Side-chain requirements of a minibinder against a Hyphomicrobiales chaperone domain

The starting design was a helical minibinder of 68 residues that laid its third helix across a largely helical face of the target, a ubiquinol-cytochrome c chaperone domain-containing protein from Hyphomicrobiales. All structures and binding effects described here were computed rather than observed.

Target sequence: MLSAIQSLFRKSADTEPVYAIYNAIVAQSRQPYFYADWQVPDTVTGRFDMISLHMALLFRRLRGENGKHKDFSQAVFDVFFKDMDRSLREMGVTDLGVPKKIQKMGNIFFGLLAALSAAMDGKDAAALQDVLSRNIFDGQTGPHVEALADYLMAEDAVLAGQPVEAIAGGTIRFGVPA

Starting binder sequence: MKELVESILAQAEEDLDEEEYEKFKKGMNEALEKYERIEDSDDSDDPIEVYSQMPRLMLDYMDIVADR

A model of the two together, with the target as the first chain:
Amino acid sequence: MLSAIQSLFRKSADTEPVYAIYNAIVAQSRQPYFYADWQVPDTVTGRFDMISLHMALLFRRLRGENGKHKDFSQAVFDVFFKDMDRSLREMGVTDLGVPKKIQKMGNIFFGLLAALSAAMDGKDAAALQDVLSRNIFDGQTGPHVEALADYLMAEDAVLAGQPVEAIAGGTIRFGVPA
Amino acid sequence: MKELVESILAQAEEDLDEEEYEKFKKGMNEALEKYERIEDSDDSDDPIEVYSQMPRLMLDYMDIVADR
């Protein structure tokens, strides 16, 4: 009881919900079926791509309302890229190599964010599949690309049904995969 | 990076009014300039700080589109 009360006082910082959302995104992105059934490469790059896709879904859910949750979205992004920086260093990437890899990861992320959001706003399944094919699957096409595109559209709708205040408070739910 | 920014600006010109677009364009070009200096300069800009500015600009843009 006392330990739990002391924990609550240490949670006065607004970063706890940010880490909760980021950790939930990472957990969803690691689901085996993306890699086993839908052929996302089970590599450092493929795992980064899956986190990036789910970050894009979060940004889409939190957008609008005159930017009410923009700082929260920014904070989750900052945690994401701080985590990437730390992971690269733990893998043995040199101090000179980390900035270059972070730059490359940023280019990948911004490209995915811009292209996915445009395709999803347009409800353009072919455009969405093309984005995934080029950025995740090395230009391959097929039912696995369609499945990931369908998943993203479905999760966009699932998130739209969840209160923004719950997400900003650290609670997010993803749907059951097909 | 330059080609990515150009593509984003082309879409934003379609989506934003002139005042909104010019502000967004200025911000994106400033971020691109900082990004291009990181490899060739003693500039003390933190790469993560530069990347924090680009998502902020993208989030601003997404907010405008969503609030229509």

The binder's Tyr51, Met54, Pro55, Met58, Leu59 and Met62 covered a hydrophobic surface that included the target's Phe59, Phe77, Ile102, Phe110 and Leu113. Beside it, the binder's Arg56 and Asp60 met the target's Lys70, while the end of the helix reached the target loop from Arg63 to Asn66. Each variant was made from, and compared with, the best design so far, termed the incumbent.

When Y51L was modeled, the stability of the complex was essentially unaffected, and the starting design remained the incumbent. The binder's Tyr51 had contacted the target's Phe77, Ile102 and Gln103, with a hydrogen bond to the Gln103 backbone. Leucine lay against Phe81, Ile102 and Gly106 instead, suggesting that alternative nonpolar packing could offset the lost bond.

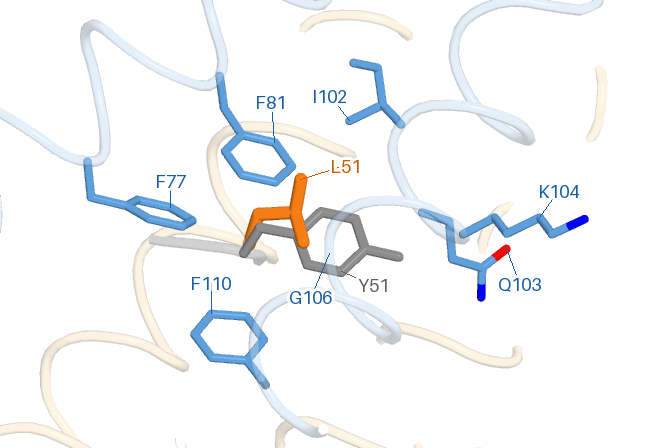
Y51L, with the old side chain in gray, the new one in orange and target residues, including Phe77, Phe81 and Ile102, in blue. In every panel, a dashed line is a polar contact in that particular model; the description keeps to bonds found in a majority of the models.

For A66L, binding was expected to fall sharply. The binder's Ala66 had rested against the target's Arg63, and the leucine variant could not be placed reliably on the target. There may have been too little room beside this loop for a larger side chain.

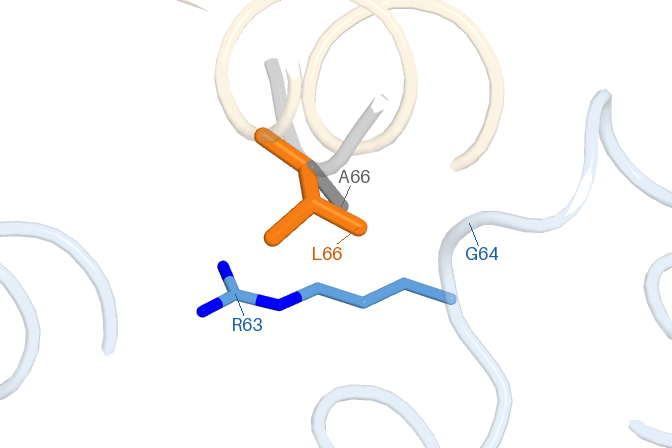
A66L beside the target's Arg63 and Gly64.

Swapping in I8M was predicted to leave a weaker binder. Ile8, on the binder's first helix, had only grazed the target's Ala114. With methionine the binding arrangement became uncertain, so the contacts offered no explanation.

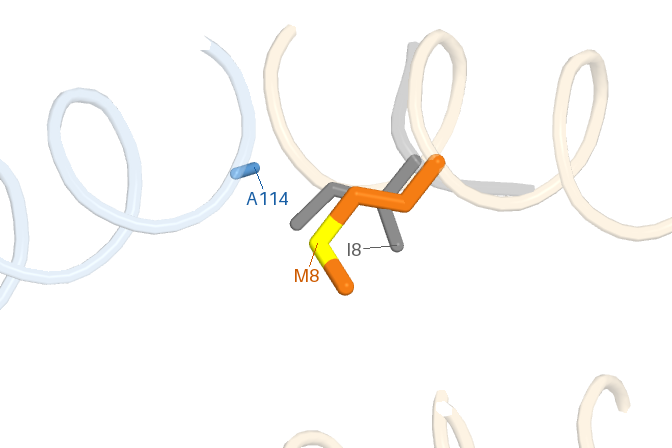
I8M near the target's Ala114.

On computational assessment, L4Y seemed neutral for binding. The binder's Leu4 had brushed the target's Asn107 and Gly111, and tyrosine brushed only Asn107, so the larger ring added no substantial contact.

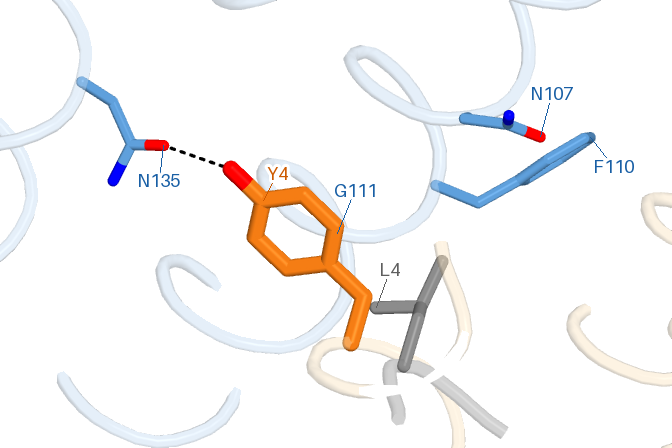
L4Y with the target's Asn107, Phe110, Gly111 and Asn135.

According to the model, I8V likely had no effect on binding. A marginal contact with the target's Ala114 gave way to equally marginal ones with Phe110 and Gly111. Since valine was tolerated and methionine was not, this position may prefer a compact, beta-branched side chain.

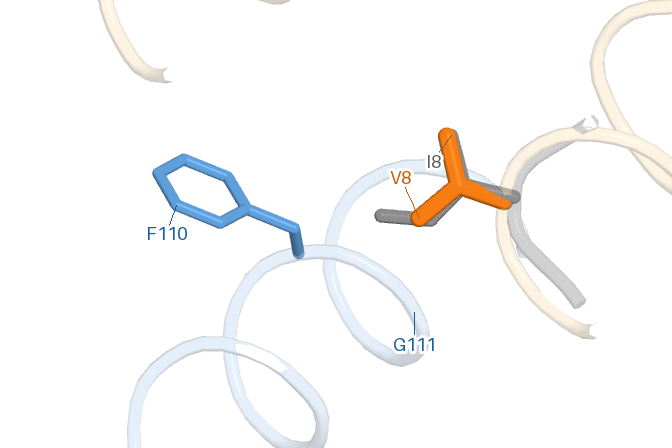
I8V near the target's Phe110 and Gly111, with the old binder superimposed on the new pose.

For R56A, the predicted verdict on binding was neutral. The binder's Arg56 had formed a salt bridge with the target's Asp71 but also lay against the like-charged Lys70. Alanine removed both interactions, which may have roughly canceled, and kept the backbone hydrogen bond to the target's Gln74.

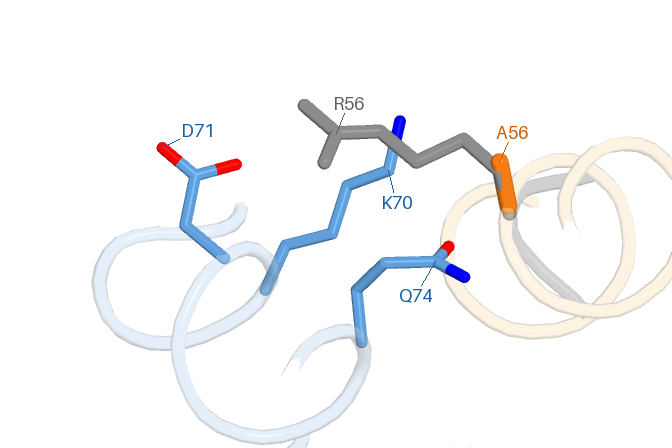
R56A with the target's Lys70, Asp71 and Gln74.

When D60T was modeled, the complex was stabilized, and this variant became the incumbent. A salt bridge to the target's Lys70 was replaced by a hydrogen bond, and the binder's Asp63 gained contact with the target's Gly67. Exposed salt bridges often contribute little once desolvation is paid for, which may be why a small neutral partner served better.

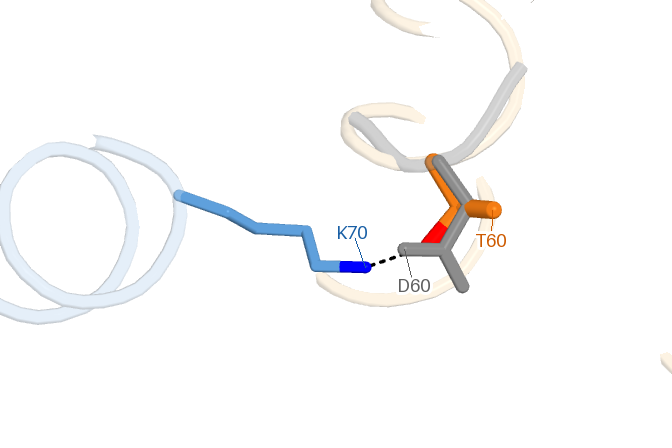
D60T beside the target's Lys70.

For T60Y, the model expected a large fall in binding, so threonine was retained. The binder's Thr60 had hydrogen-bonded to the target's Lys70, whereas the tyrosine variant yielded no dependable complex. Aspartate and threonine had both been accommodated, making the bulk of the ring a plausible cause.

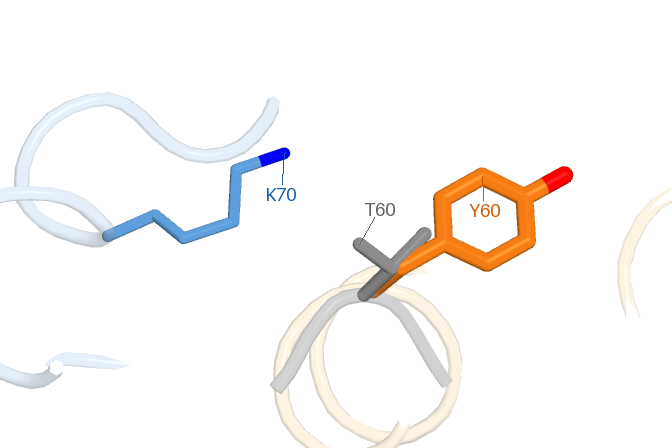
T60Y beside the target's Lys70.

Introducing Q11V was predicted to weaken binding. Neither residue at binder position 11 held a persistent contact with the target, so the interface did not explain the loss. Valine's lower helix propensity was one possibility.

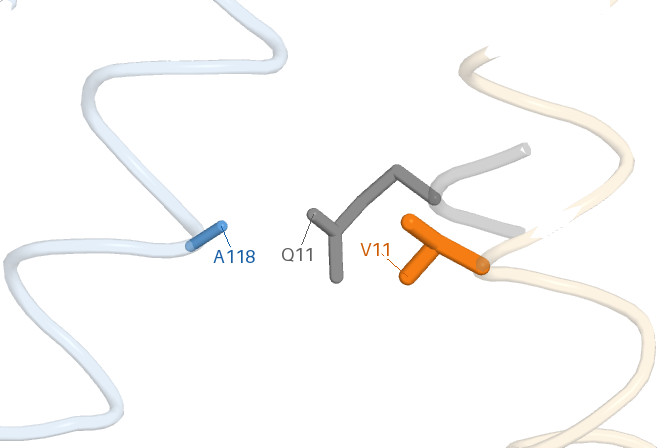
Q11V near the target's Ala118.

In the calculations, P55N seemed to help binding greatly, and it joined D60T in the incumbent. The binder's Pro55 had contacted the target's Gln74, Phe77 and Phe110. Asparagine kept these partners, reached Phe59 and hydrogen-bonded to Gln74, which also gained a hydrogen bond from the binder's Ser52.

Neighboring binder residues adjusted as well: Tyr51 reached the target's Phe110, Ile48 shifted from Lys82 to Asp85, and Arg56 moved clear of Lys70. The gain plausibly came from satisfying the Gln74 amide at the edge of the aromatic patch. Removing a proline from within the helix may also have helped, although this variant could not separate the two effects.

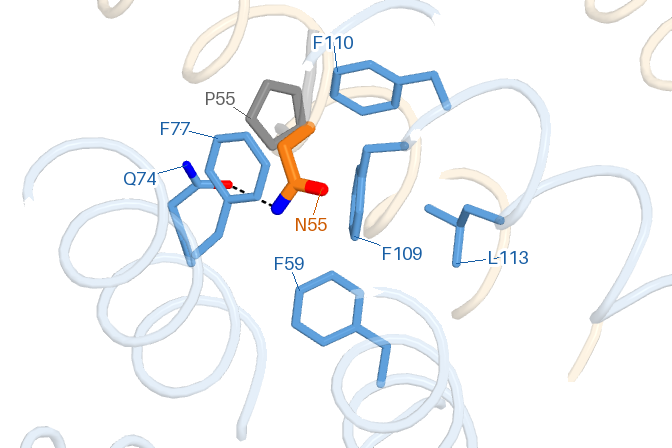
P55N among the target's Phe59, Gln74, Phe77 and Phe110.

Judging from the model, Y51R likely diminished binding. Arginine still lay against the target's Phe77, Ile102 and Phe110 and added Phe81, but lost Gly106 and Gln103, including the backbone hydrogen bond. Leucine had lost that bond without penalty in the starting design, so placing a charge among nonpolar residues was the more likely fault.

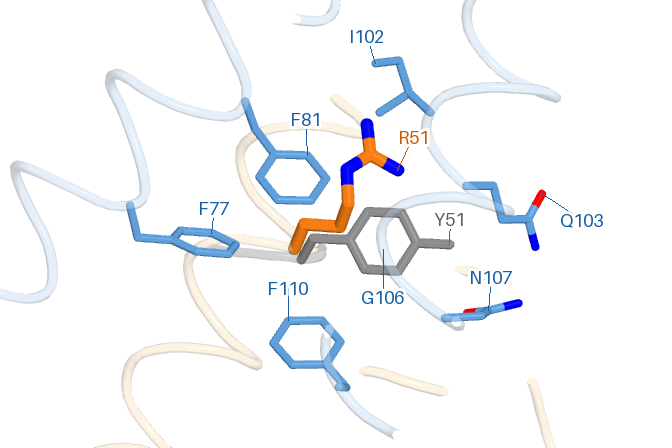
Y51R among the target's Phe77, Phe81, Ile102, Gln103 and Phe110.

The computed verdict on I48L was neutral. The binder's Ile48 had contacted the target's Phe81 and Asp85, and leucine added Lys82 and Ile102. Touching more residues did not in itself improve the design.

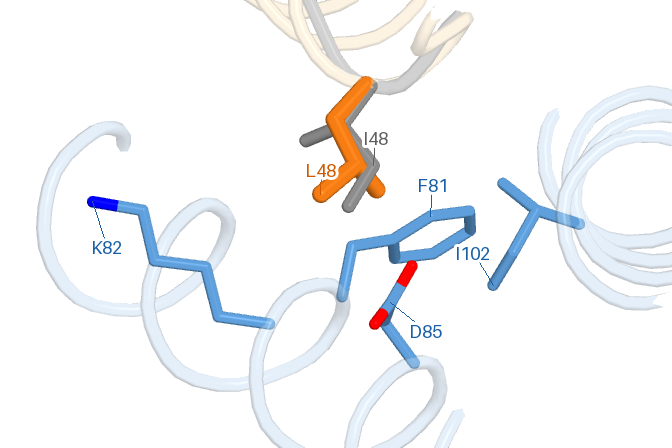
I48L with the target's Phe81, Lys82, Asp85 and Ile102.

When M58L was modeled, the complex was destabilized. The binder's Met58 had spanned the target's Phe110, Leu113 and Ala114, whereas leucine reached only Phe110. The shorter, branched side chain apparently filled this surface less well, and a new hydrogen bond from the binder's Tyr35 to the target's Gln103 did not compensate.

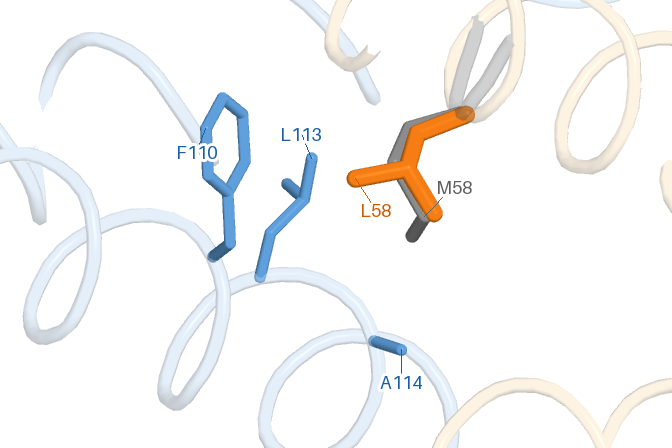
M58L with the target's Phe110, Leu113 and Ala114.

For A66G, binding was expected to hold. Alanine's packing against the target's Arg63 dwindled to glancing contact with Arg63 and Gly64. Elsewhere, the binder's Tyr35 gained a hydrogen bond to the target's Gln103, and its Ile48 lost touch with Phe81. Together with A66L, this suggested that smallness mattered more here than the methyl contact.

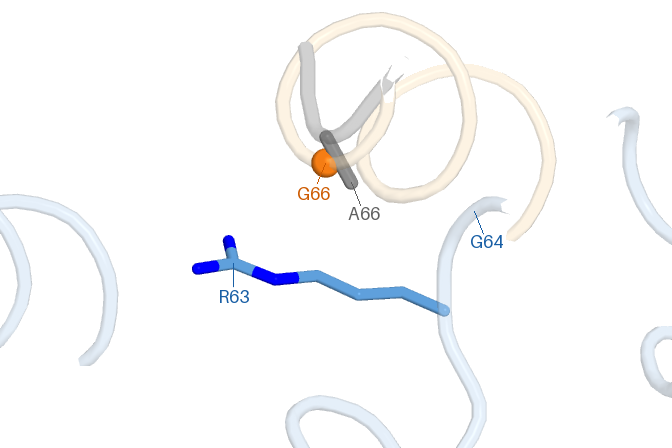
A66G beside the target's Arg63 and Gly64.

Swapping in I48K was predicted to leave an about equally good binder. Lysine kept isoleucine's contacts with the target's Phe81 and Asp85, added Lys82 and formed a salt bridge with Asp85. The cost of desolvating the charges may have absorbed any benefit.

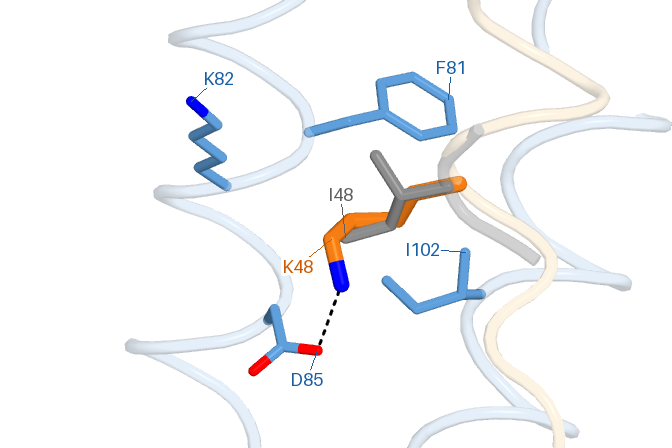
I48K with the target's Phe81, Lys82, Asp85 and Ile102.

As computed, E39M seemed neutral for binding. This binder loop position exchanged a faint contact with the target's Gln103 for one with Pro99. The binder's Tyr35 gained a hydrogen bond to the target's Gln103, and its Asp46 a salt bridge to the target's Arg89, without net advantage.

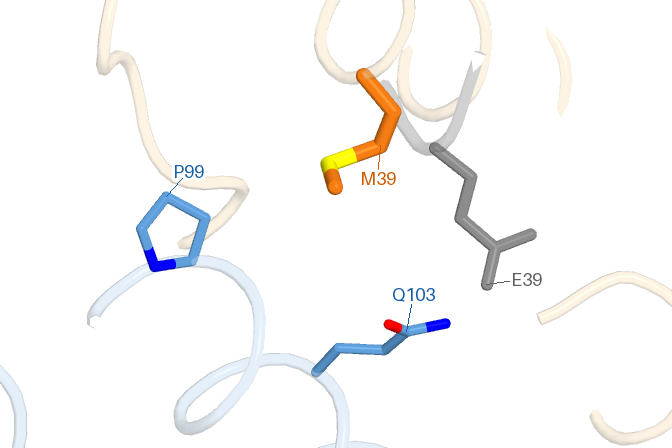
E39M near the target's Pro99 and Gln103.

According to the model, P47I likely enhanced binding, and the substitution was carried forward. The binder's Pro47 had rested on the target's Pro99, whereas isoleucine lay against Ile102 and Gln103. The binder's Tyr35 and the backbone of its Glu39 both gained hydrogen bonds to Gln103, and its Asp42 met the target's Leu96, although its Ile48 lost contact with Asp85. The larger side chain probably extended the hydrophobic interface. The Tyr35 bond alone was an unlikely explanation, having also appeared in variants that brought no gain.

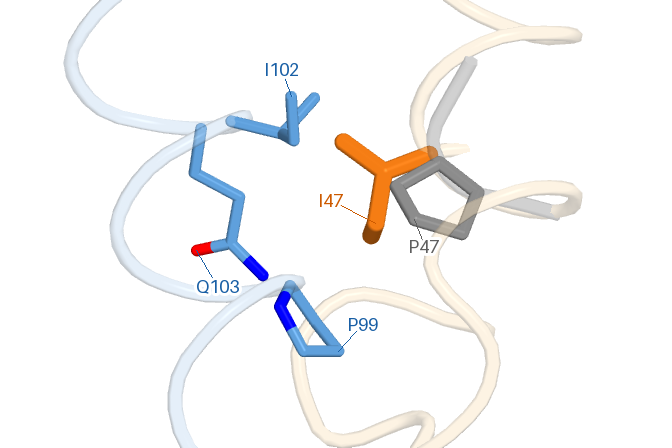
P47I with the target's Pro99, Ile102 and Gln103.

The best design overall combined P47I, P55N and D60T. It was predicted to bind far better than the starting design, and its interface was modeled with confidence.

Final binder sequence: MKELVESILAQAEEDLDEEEYEKFKKGMNEALEKYERIEDSDDSDDIIEVYSQMNRLMLTYMDIVADR

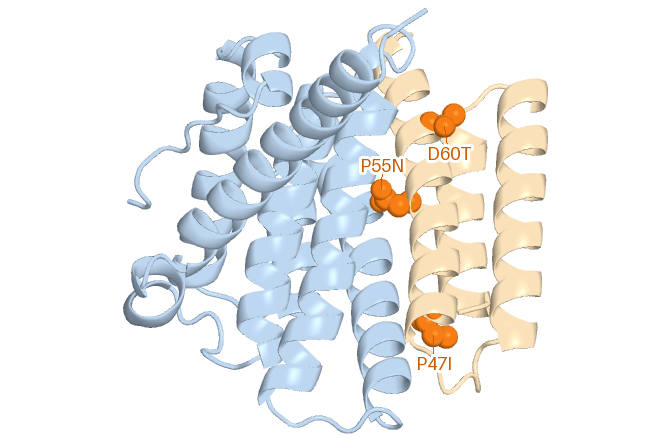
The final complex, with the target in pale blue, the binder in pale orange and the side chains changed by P47I, P55N and D60T as orange spheres.

Taken together, the predictions favored an interface carried by the binder's third helix, with Tyr51, Met54, Met58, Leu59 and Met62 covering the target's phenylalanine-rich surface, although positions 54, 59 and 62 were never varied. Position 51 suited an aromatic or aliphatic side chain, position 58 the reach of methionine, and position 47 an isoleucine against the target's Ile102. Along the polar edge, small neutral hydrogen-bonding residues were preferred: asparagine at 55 for the target's Gln74 and threonine at 60 for its Lys70. Binder positions 4, 39, 48 and 56 tolerated the substitutions tried, and added salt bridges brought no evident gain. The predictions argued against bulk at 60 or 66, arginine at 51, leucine at 58, retaining proline at 47 or 55, and, on the first helix, methionine at 8 or valine at 11.